Designing a nanobody against archaeal Gar1

The target is Gar1, an archaeal component of the H/ACA RNA-protein complex: MLYLSSQFKKSSHLKLKNWIRLNLAYLGLSKKHAIFRARRWEKSLERIFKKTLYTEKYEEIGKIHDIFGPVKMPFISVKVQNEDFDPHGKFYAKLT

The starting binder is a nanobody, numbered sequentially along its chain: EVQLVESGGGLVQAGGSLRLSCVASGIILKGRVTAWYRQPPGNERDWVATILPFRTEYADSVKGRFTVSRDNAKNTLYLQMNSLEPEDTATYYCWDSEDKIWGQGTLVTVSS

The predicted pose of the binder on its target:
């Protein structure tokens, strides 16, 4: 099963004031987008689409632009505002 | 208008090799995120490889056997397939993440 870009349903707008920790490996930049590989992906995590990605120090990286590739370990593109984030740290999405 | 056109498919014996091409027009492939997918007969489309500017990621089933490259002068992606197995039989597609465009596909048949 595959994610084919632009197929994602808009997530529920029930905001739980939650941060979601994401298990991401940074792969590099492609023009204005930072590309990550996600691990241990679940369908419920699709709700991060268009949310903002942060470092573990709560520094803004950018907005999650797309989720594509294999469903179990998708690629995630993030339209970056800050290229200087720590690529080895943990990453969080803010759902609110 | 953006187009991706795959070619190079055909019939090949198990253990053999084949190189697929994907020629792009209307976009410049350099610096883009692109991918190869395949669809075995009667099955869902499977991910094969994702090409990033500085690295490539491969599906486990093809690692060590398939290699992706890009010729920027020809605006063409290549998929070199070695040590082919009958399970590699599929229609192969290239795909561009930015414009979300698929090629028409090229059929690869691997006989035992």
């Amino acid at each position: 099963m595959l994610y084919l870009s632009s197929q994602f349903k808009k997530s529920s707008h029930l905001k739980l004031k939650n941060w979601i920790r994401l298990n991401l490996a940074y792969l590099g930049l492609s023009k204005k987008h930072a590309i990550f590989r996600a691990r241990r992906w679940e369908k419920s995590l699709e709700r991060i689409f268009k949310k903002t990605l942060y470092t573990e120090k709560y520094e803004e990286i950018g907005k999650i632009h797309d989720i594509f590739g294999p469903v179990k370990m998708p690629f995630i593109s993030v339209k970056v505002q800050n290229e200087d984030f720590d690529p080895h740290g943990k990453f969080y999405a803010k759902l609110t | 208008e953006v187009q991706l056109v795959e070619s190079g498919g055909g019939l090949v014996q198990a253990g053999g090799s084949l190189r697929l091409s994907c020629v792009a027009s209307g976009i410049i492939l350099k610096g883009r995120v692109t991918a190869w997918y395949r669809q075995p007969p009667g099955n869902e489309r499977d991910w094969v490889a994702t090409i990033l500017p500085f690295r490539t990621e491969y599906a486990d089933s093809v690692k060590g056997r398939f290699t992706v490259s890009r010729d920027n002068a020809k605006n063409t992606l290549y998929l070199q397939m070695n040590s082919l197995e009958p399970e590699d039989t599929a229609t192969y597609y290239c795909w561009d993440s930015e414009d979300k465009i698929w090629g028409q596909g090229t059929l690869v048949t691997v006989s035992s």

All structures and effects described here are a model's predictions and have not been checked by experiment.

What happens when G31Q, R55Y, E57Y and W95H are made together in the starting binder, our first reference? G31 in CDR1 hydrogen-bonds through its backbone to target S30. In CDR2, R55 lies against target L27, while E57 pairs with R37 and touches F75. W95 in CDR3 rests on target F68. The variant ranks far lower, and the model cannot place it reliably. Losing a salt bridge and a large aromatic surface could both matter, but no single edit can be blamed.

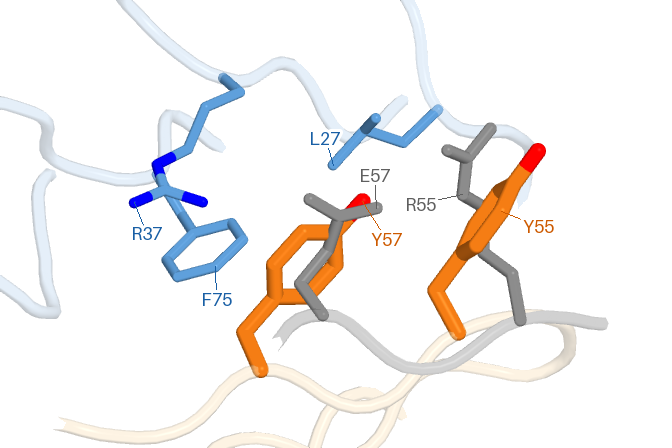
E57Y and R55Y near target L27, R37 and F75, with old side chains in gray, new ones in orange and target residues in blue. Here and below, any dashes link polar atoms that lie close in one sampled model; the text goes by what most predictions agree on, which may be fewer bonds.

How does the binder respond to R55E and K100Q, which reverse the charge beside target L27 and neutralize a CDR3 lysine touching target S5? The pair is predicted to be very harmful. No dependable binding position emerges, so the contacts cannot show which edit is responsible.

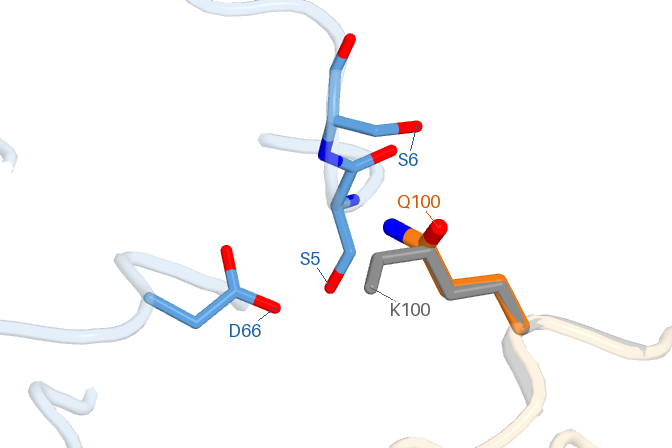
K100Q near target S5, S6 and D66, with the variant laid onto the reference pose.

What about L52F with R55L in CDR2? L52 touches target L27 and I35, and R55 also leans on L27. The modelled interface deteriorates sharply, leaving the binder's placement uncertain. Hydrophobic side chains seem a natural match for this surface, and the contacts do not explain the result.

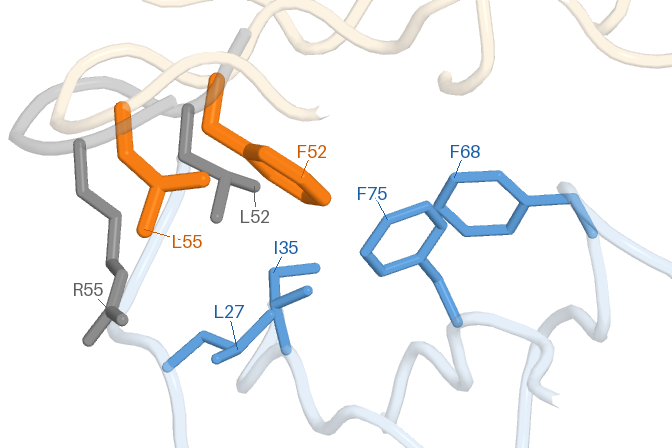
L52F and R55L near target L27, I35, F68 and F75.

Does K100N matter on its own? It replaces the long, charged lysine next to target S5 with a short amide. This variant ranks far lower and has no trustworthy pose. The starting design apparently depends on something lysine offers over asparagine here, though the contact with S5 hardly explains it.

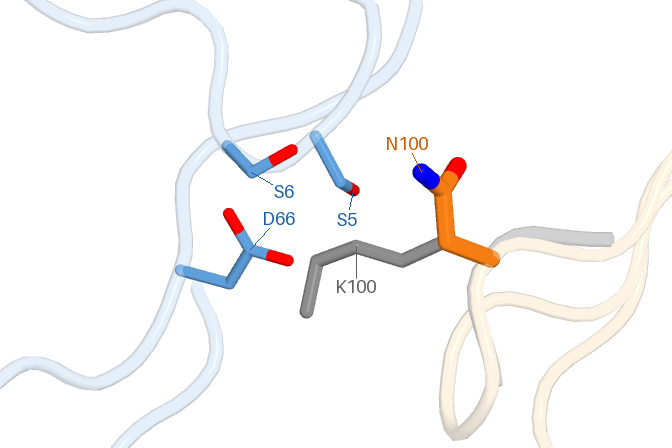
K100N near target S5, S6 and D66, with the variant laid onto the reference pose.

What does S97L do in CDR3, where the small serine only grazes target D66? The modelled interface improves greatly, and this variant becomes the reference. Leucine settles against target D66 and F68, probably burying an aromatic surface that serine is too short and polar to cover. As the only edit, it takes the credit.

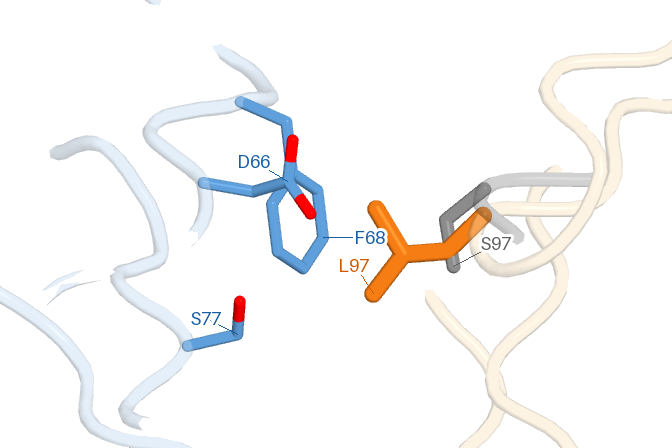
S97L near target D66, F68 and S77.

How do V33T, L52F, E98Q and K100S fare together? V33 in CDR1 touches target I35 and F68, and L52 touches L27 and I35. In the current reference, CDR3 residues E98 and K100 form salt bridges with target K31 and D66, respectively. The combination is predicted to be helpful, and all four edits are carried forward.

T33 keeps the contact with target F68 and hydrogen-bonds to S30, while F52 spans target I35, F68 and F75. Q98 bonds to target S30 and lies along K31 and H33, and S100 only brushes target H65 and D66. The binder's F54 gains contact with target L27, G28 and I35, though its T50 loses F75 and its E57 loses the salt bridge to R37. Hydrogen bonds and aromatic packing seem to outweigh the lost charge pairs. Credit belongs to the group, especially since L52F also appeared in a much poorer variant.

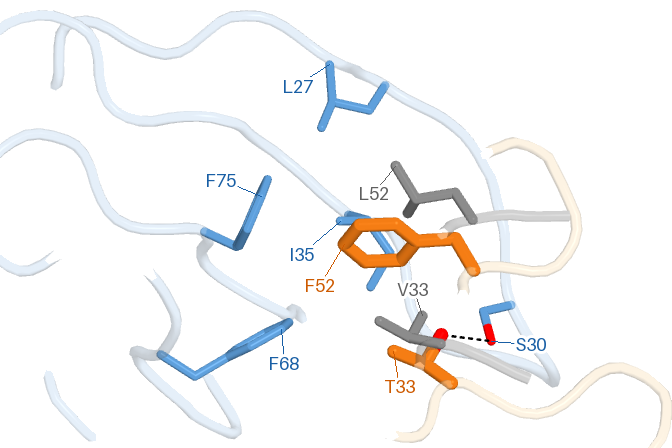
V33T and L52F near target L27, S30, I35, F68 and F75.

Can I28T and T34N make a difference, when neither CDR1 residue has a lasting contact with the target? The variant ranks higher and becomes the reference. The new residues make no lasting contact either, so any benefit is presumably indirect, perhaps through the shape of the loop.

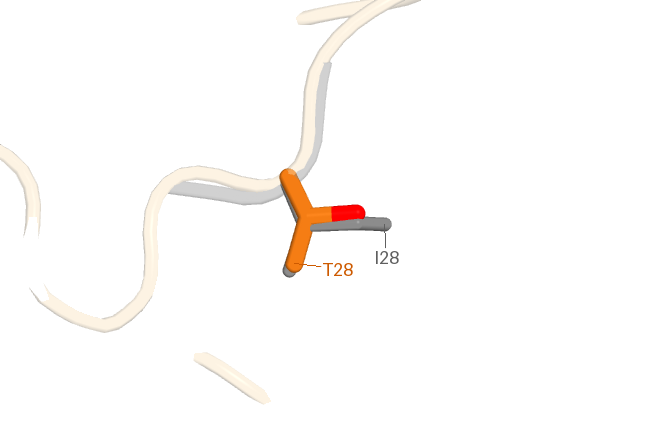
I28T, with no target residue close enough to be drawn.

What follows from F52W, P53A, L97F and S100T? F52 covers target I35, F68 and F75, and P53 touches S30. L97 now lies against target H65, D66, F68 and S77, with a backbone hydrogen bond to H65, to which S100 also bonds. The modelled interface deteriorates severely, with no reliable placement. Enlarging two well-seated side chains may crowd the site, although the other edits could contribute.

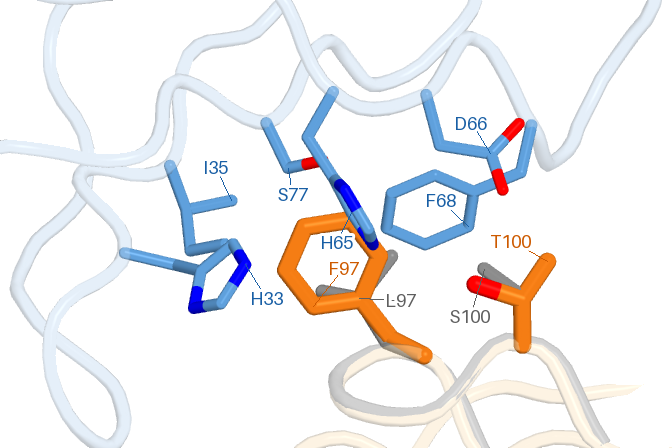
L97F and S100T near target H33, I35, H65, D66, F68 and S77, with the variant laid onto the reference pose.

How does L97W, paired with K30Q, compare? The binder's K30 in CDR1 only skims target K31, while L97 occupies the patch around H65 and F68. This variant ranks far lower. Q30 makes no lasting contact. Tryptophan covers the same patch, reaches target H33 and hydrogen-bonds to D66, and the binder's E57 regains its salt bridge. However, the backbone bond to target H65 disappears, as do the bonds from binder G31 and T33 to target S30. The bulky ring may shift the binder out of register.

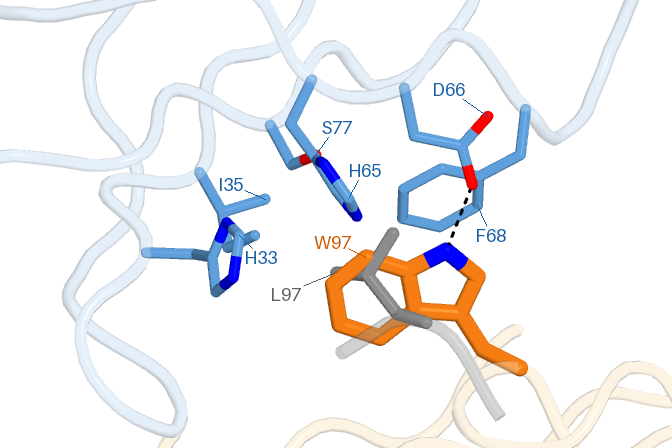
L97W near target H33, I35, H65, D66, F68 and S77.

What if CDR3 takes W95D and L97Y, replacing two residues that both touch target D66 and F68? The edits are predicted to be very harmful, and the binder's position becomes uncertain. Aspartate removes a broad ring and may put a negative charge near target D66, while tyrosine may be too large for leucine's place.

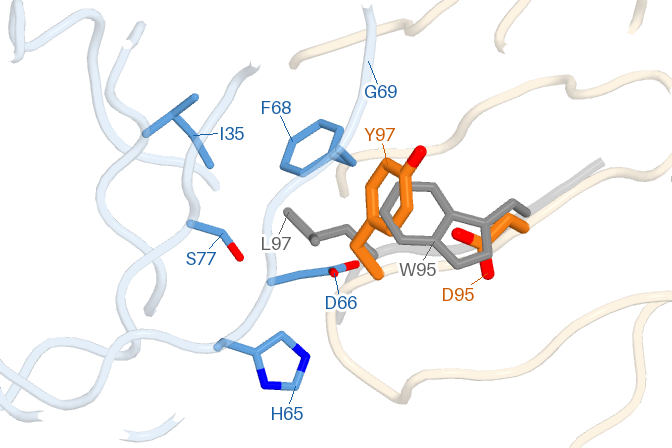
L97Y and W95D near target I35, H65, D66, F68, G69 and S77.

What is the effect of F52V and W95M? F52 spans target I35, F68 and F75, and W95 meets D66 and F68. The variant ranks far below the reference. Valine reaches only I35, and methionine has no lasting contact. The binder's T33 also loses target F68 and its F54 loses L27 and G28, although E57 again pairs with target R37. Uncovering F68 is a likely cost, suggesting that these positions need size as well as hydrophobicity.

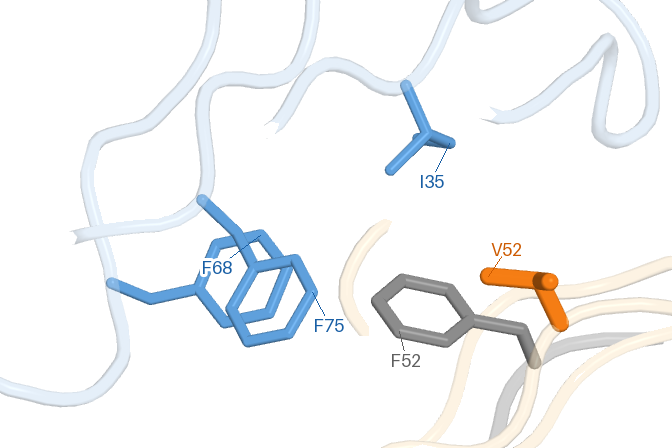
F52V near target I35, F68 and F75.

And R55M with D99E? R55 now has only a glancing contact with target L27, and D99 in CDR3 has no steady partner. The pair is predicted to be harmless, ranking about level with the reference, which is kept. Methionine still just grazes L27 and glutamate finds no partner, consistent with both positions being peripheral in this design.

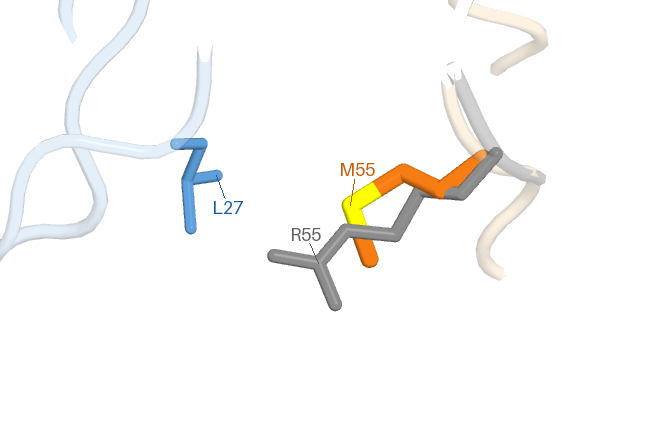
R55M near target L27.

Where do G31S, R32F, R55S and S100R lead? G31 bonds to target S30, R32 in CDR1 brushes S30 and K31, R55 brushes L27, and S100 bonds to H65. The modelled interface deteriorates. F32 rests on target K31, and S55 loses contact. R100 touches target F49 and H65 and forms a salt bridge with D66, but sits near the like charge of K50. Binder residues 31 and 98 both lose their hydrogen bonds to target S30, which the new salt bridge seemingly cannot offset.

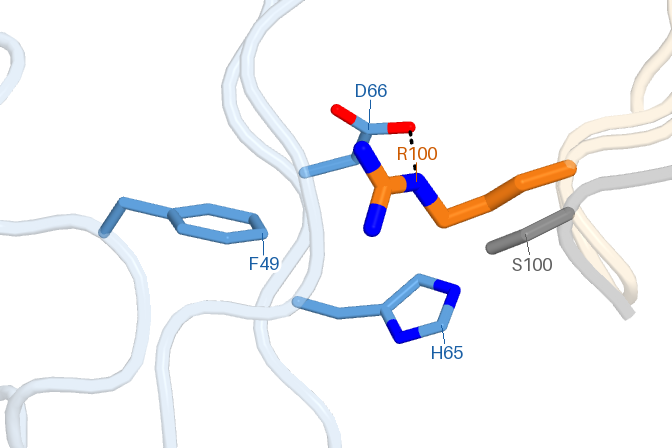
S100R near target F49, H65 and D66.

How does the binder take K30E, G31Q, T50F and Q98Y? Its K30 skims target K31, G31 and Q98 bond to S30, and T50 in CDR2 lightly meets F68 and F75. The set is predicted to be strongly harmful. E30 still only skims target K31, while Q31 and Y98 retain the S30 bonds and Q31 adds a backbone bond to K31. F50 presses against target F68, G69 and F75, but framework Y37 loses its bond to G69, and W47 loses G69 and F75. The new ring may displace these framework neighbours.

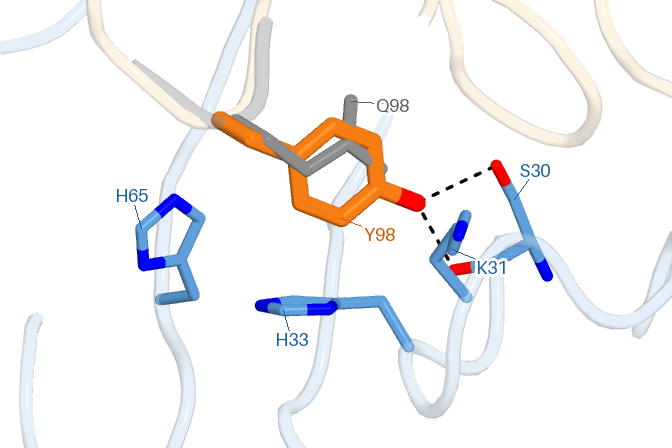
Q98Y near target S30, K31, H33 and H65, with the reference binder laid onto the new pose.

What comes of F52N, R55M, L97V and Q98G? F52 and L97 both cover target F68, R55 grazes L27, and Q98 bonds to S30. This variant ranks far lower and cannot be placed with confidence. Since R55M was tolerated alongside D99E, suspicion falls on the other edits, which strip away hydrophobic surface and a hydrogen-bonding side chain.

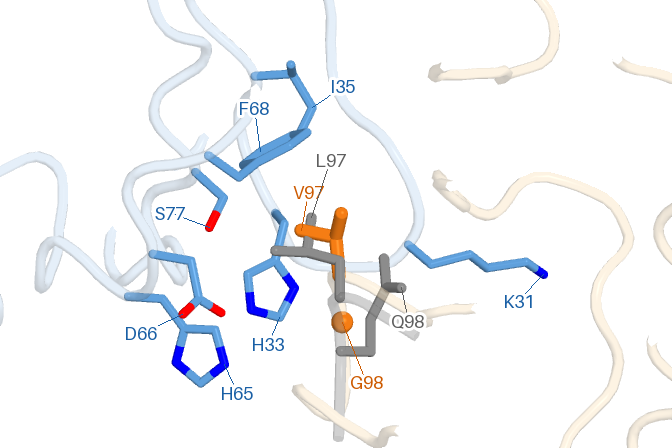
L97V and Q98G near target K31, H33, I35, H65, D66, F68 and S77.

What happens with G31Q, P53A, F54H and S100I? G31 and P53 meet target S30, F54 in CDR2 covers L27, G28, L29 and I35, and S100 bonds to H65. The variant ranks lower. Q31 keeps the backbone bond, but A53 only grazes target L29, and I100 touches H65 and D66 without a hydrogen bond. H54 has no lasting contact, and the binder's F52 loses target F68. Histidine may be too polar for the patch that phenylalanine covers.

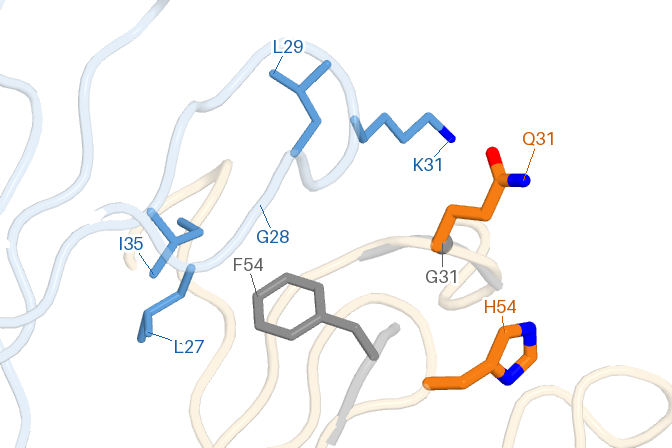
F54H and G31Q near target L27, G28, L29, K31 and I35.

How do G31N, T33A, F54Y and R55Y play out? G31 and T33 bond to target S30, T33 also touches F68, F54 covers the patch around L27, and R55 brushes its edge. The modelled interface deteriorates greatly. N31 adds a backbone bond to target K31, Y55 reaches F75, and the binder's E57 pairs with R37. Yet A33 keeps only its backbone bond, binder P53 loses target S30, and Y54, like histidine, makes no lasting contact. Losing threonine's hydroxyl and the ring's nonpolar fit may both contribute.

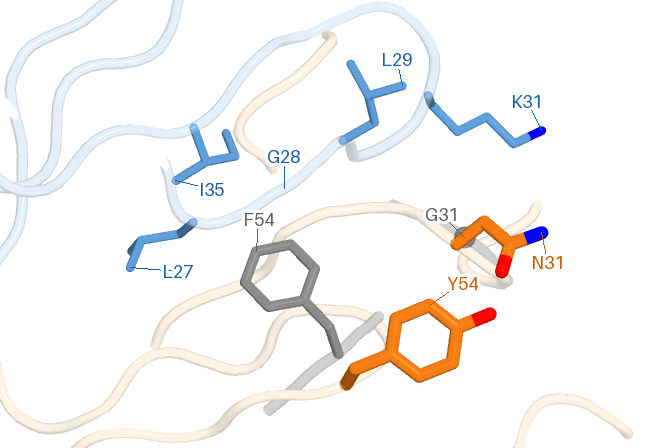
F54Y and G31N near target L27, G28, L29, K31 and I35.

The best design carries I28T, V33T, T34N, L52F, S97L, E98Q and K100S. It ranks far higher than the start, and its interface is predicted with confidence: EVQLVESGGGLVQAGGSLRLSCVASGITLKGRTNAWYRQPPGNERDWVATIFPFRTEYADSVKGRFTVSRDNAKNTLYLQMNSLEPEDTATYYCWDLQDSIWGQGTLVTVSS

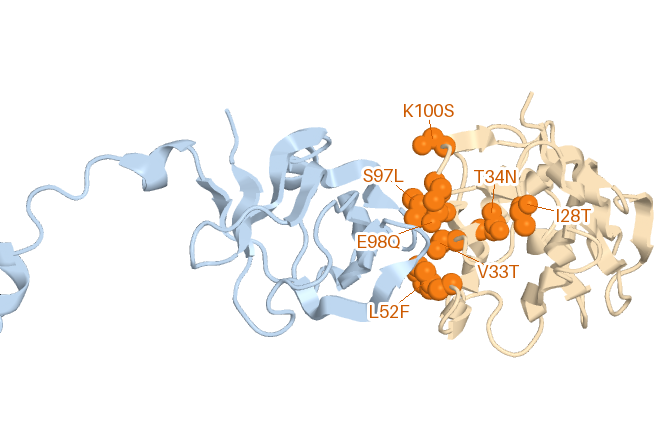
The final complex, with the target in pale blue, the binder in pale orange and side chains that differ from the start as orange spheres.

The predictions favor a binder that covers the hydrophobic strand surface around target I35, F68 and F75. Leucine at binder position 97 has the clearest support, as it was tested alone. Evidence from combined edits favors phenylalanine at 52, tryptophan at 95, and phenylalanine at 54 over target L27 to L29. Around this core, the preferred design has neutral hydrogen-bonding groups: the G31 backbone, T33 and Q98 for target S30, and the L97 backbone and S100 for target H65. P53 rests beside target S30, while framework Y37 and W47 hold the region around target G69.

The same predictions argue against aromatic rings at binder positions 50 and 97, smaller side chains at 52 and 95, and polar rings at 54, though each was tried only with other edits. Positions 55 and 99 appear to allow some variation in the final design. Extra contacts and salt bridges do not seem worth gaining at the expense of the hydrogen bonds to target S30 or the cover over F68.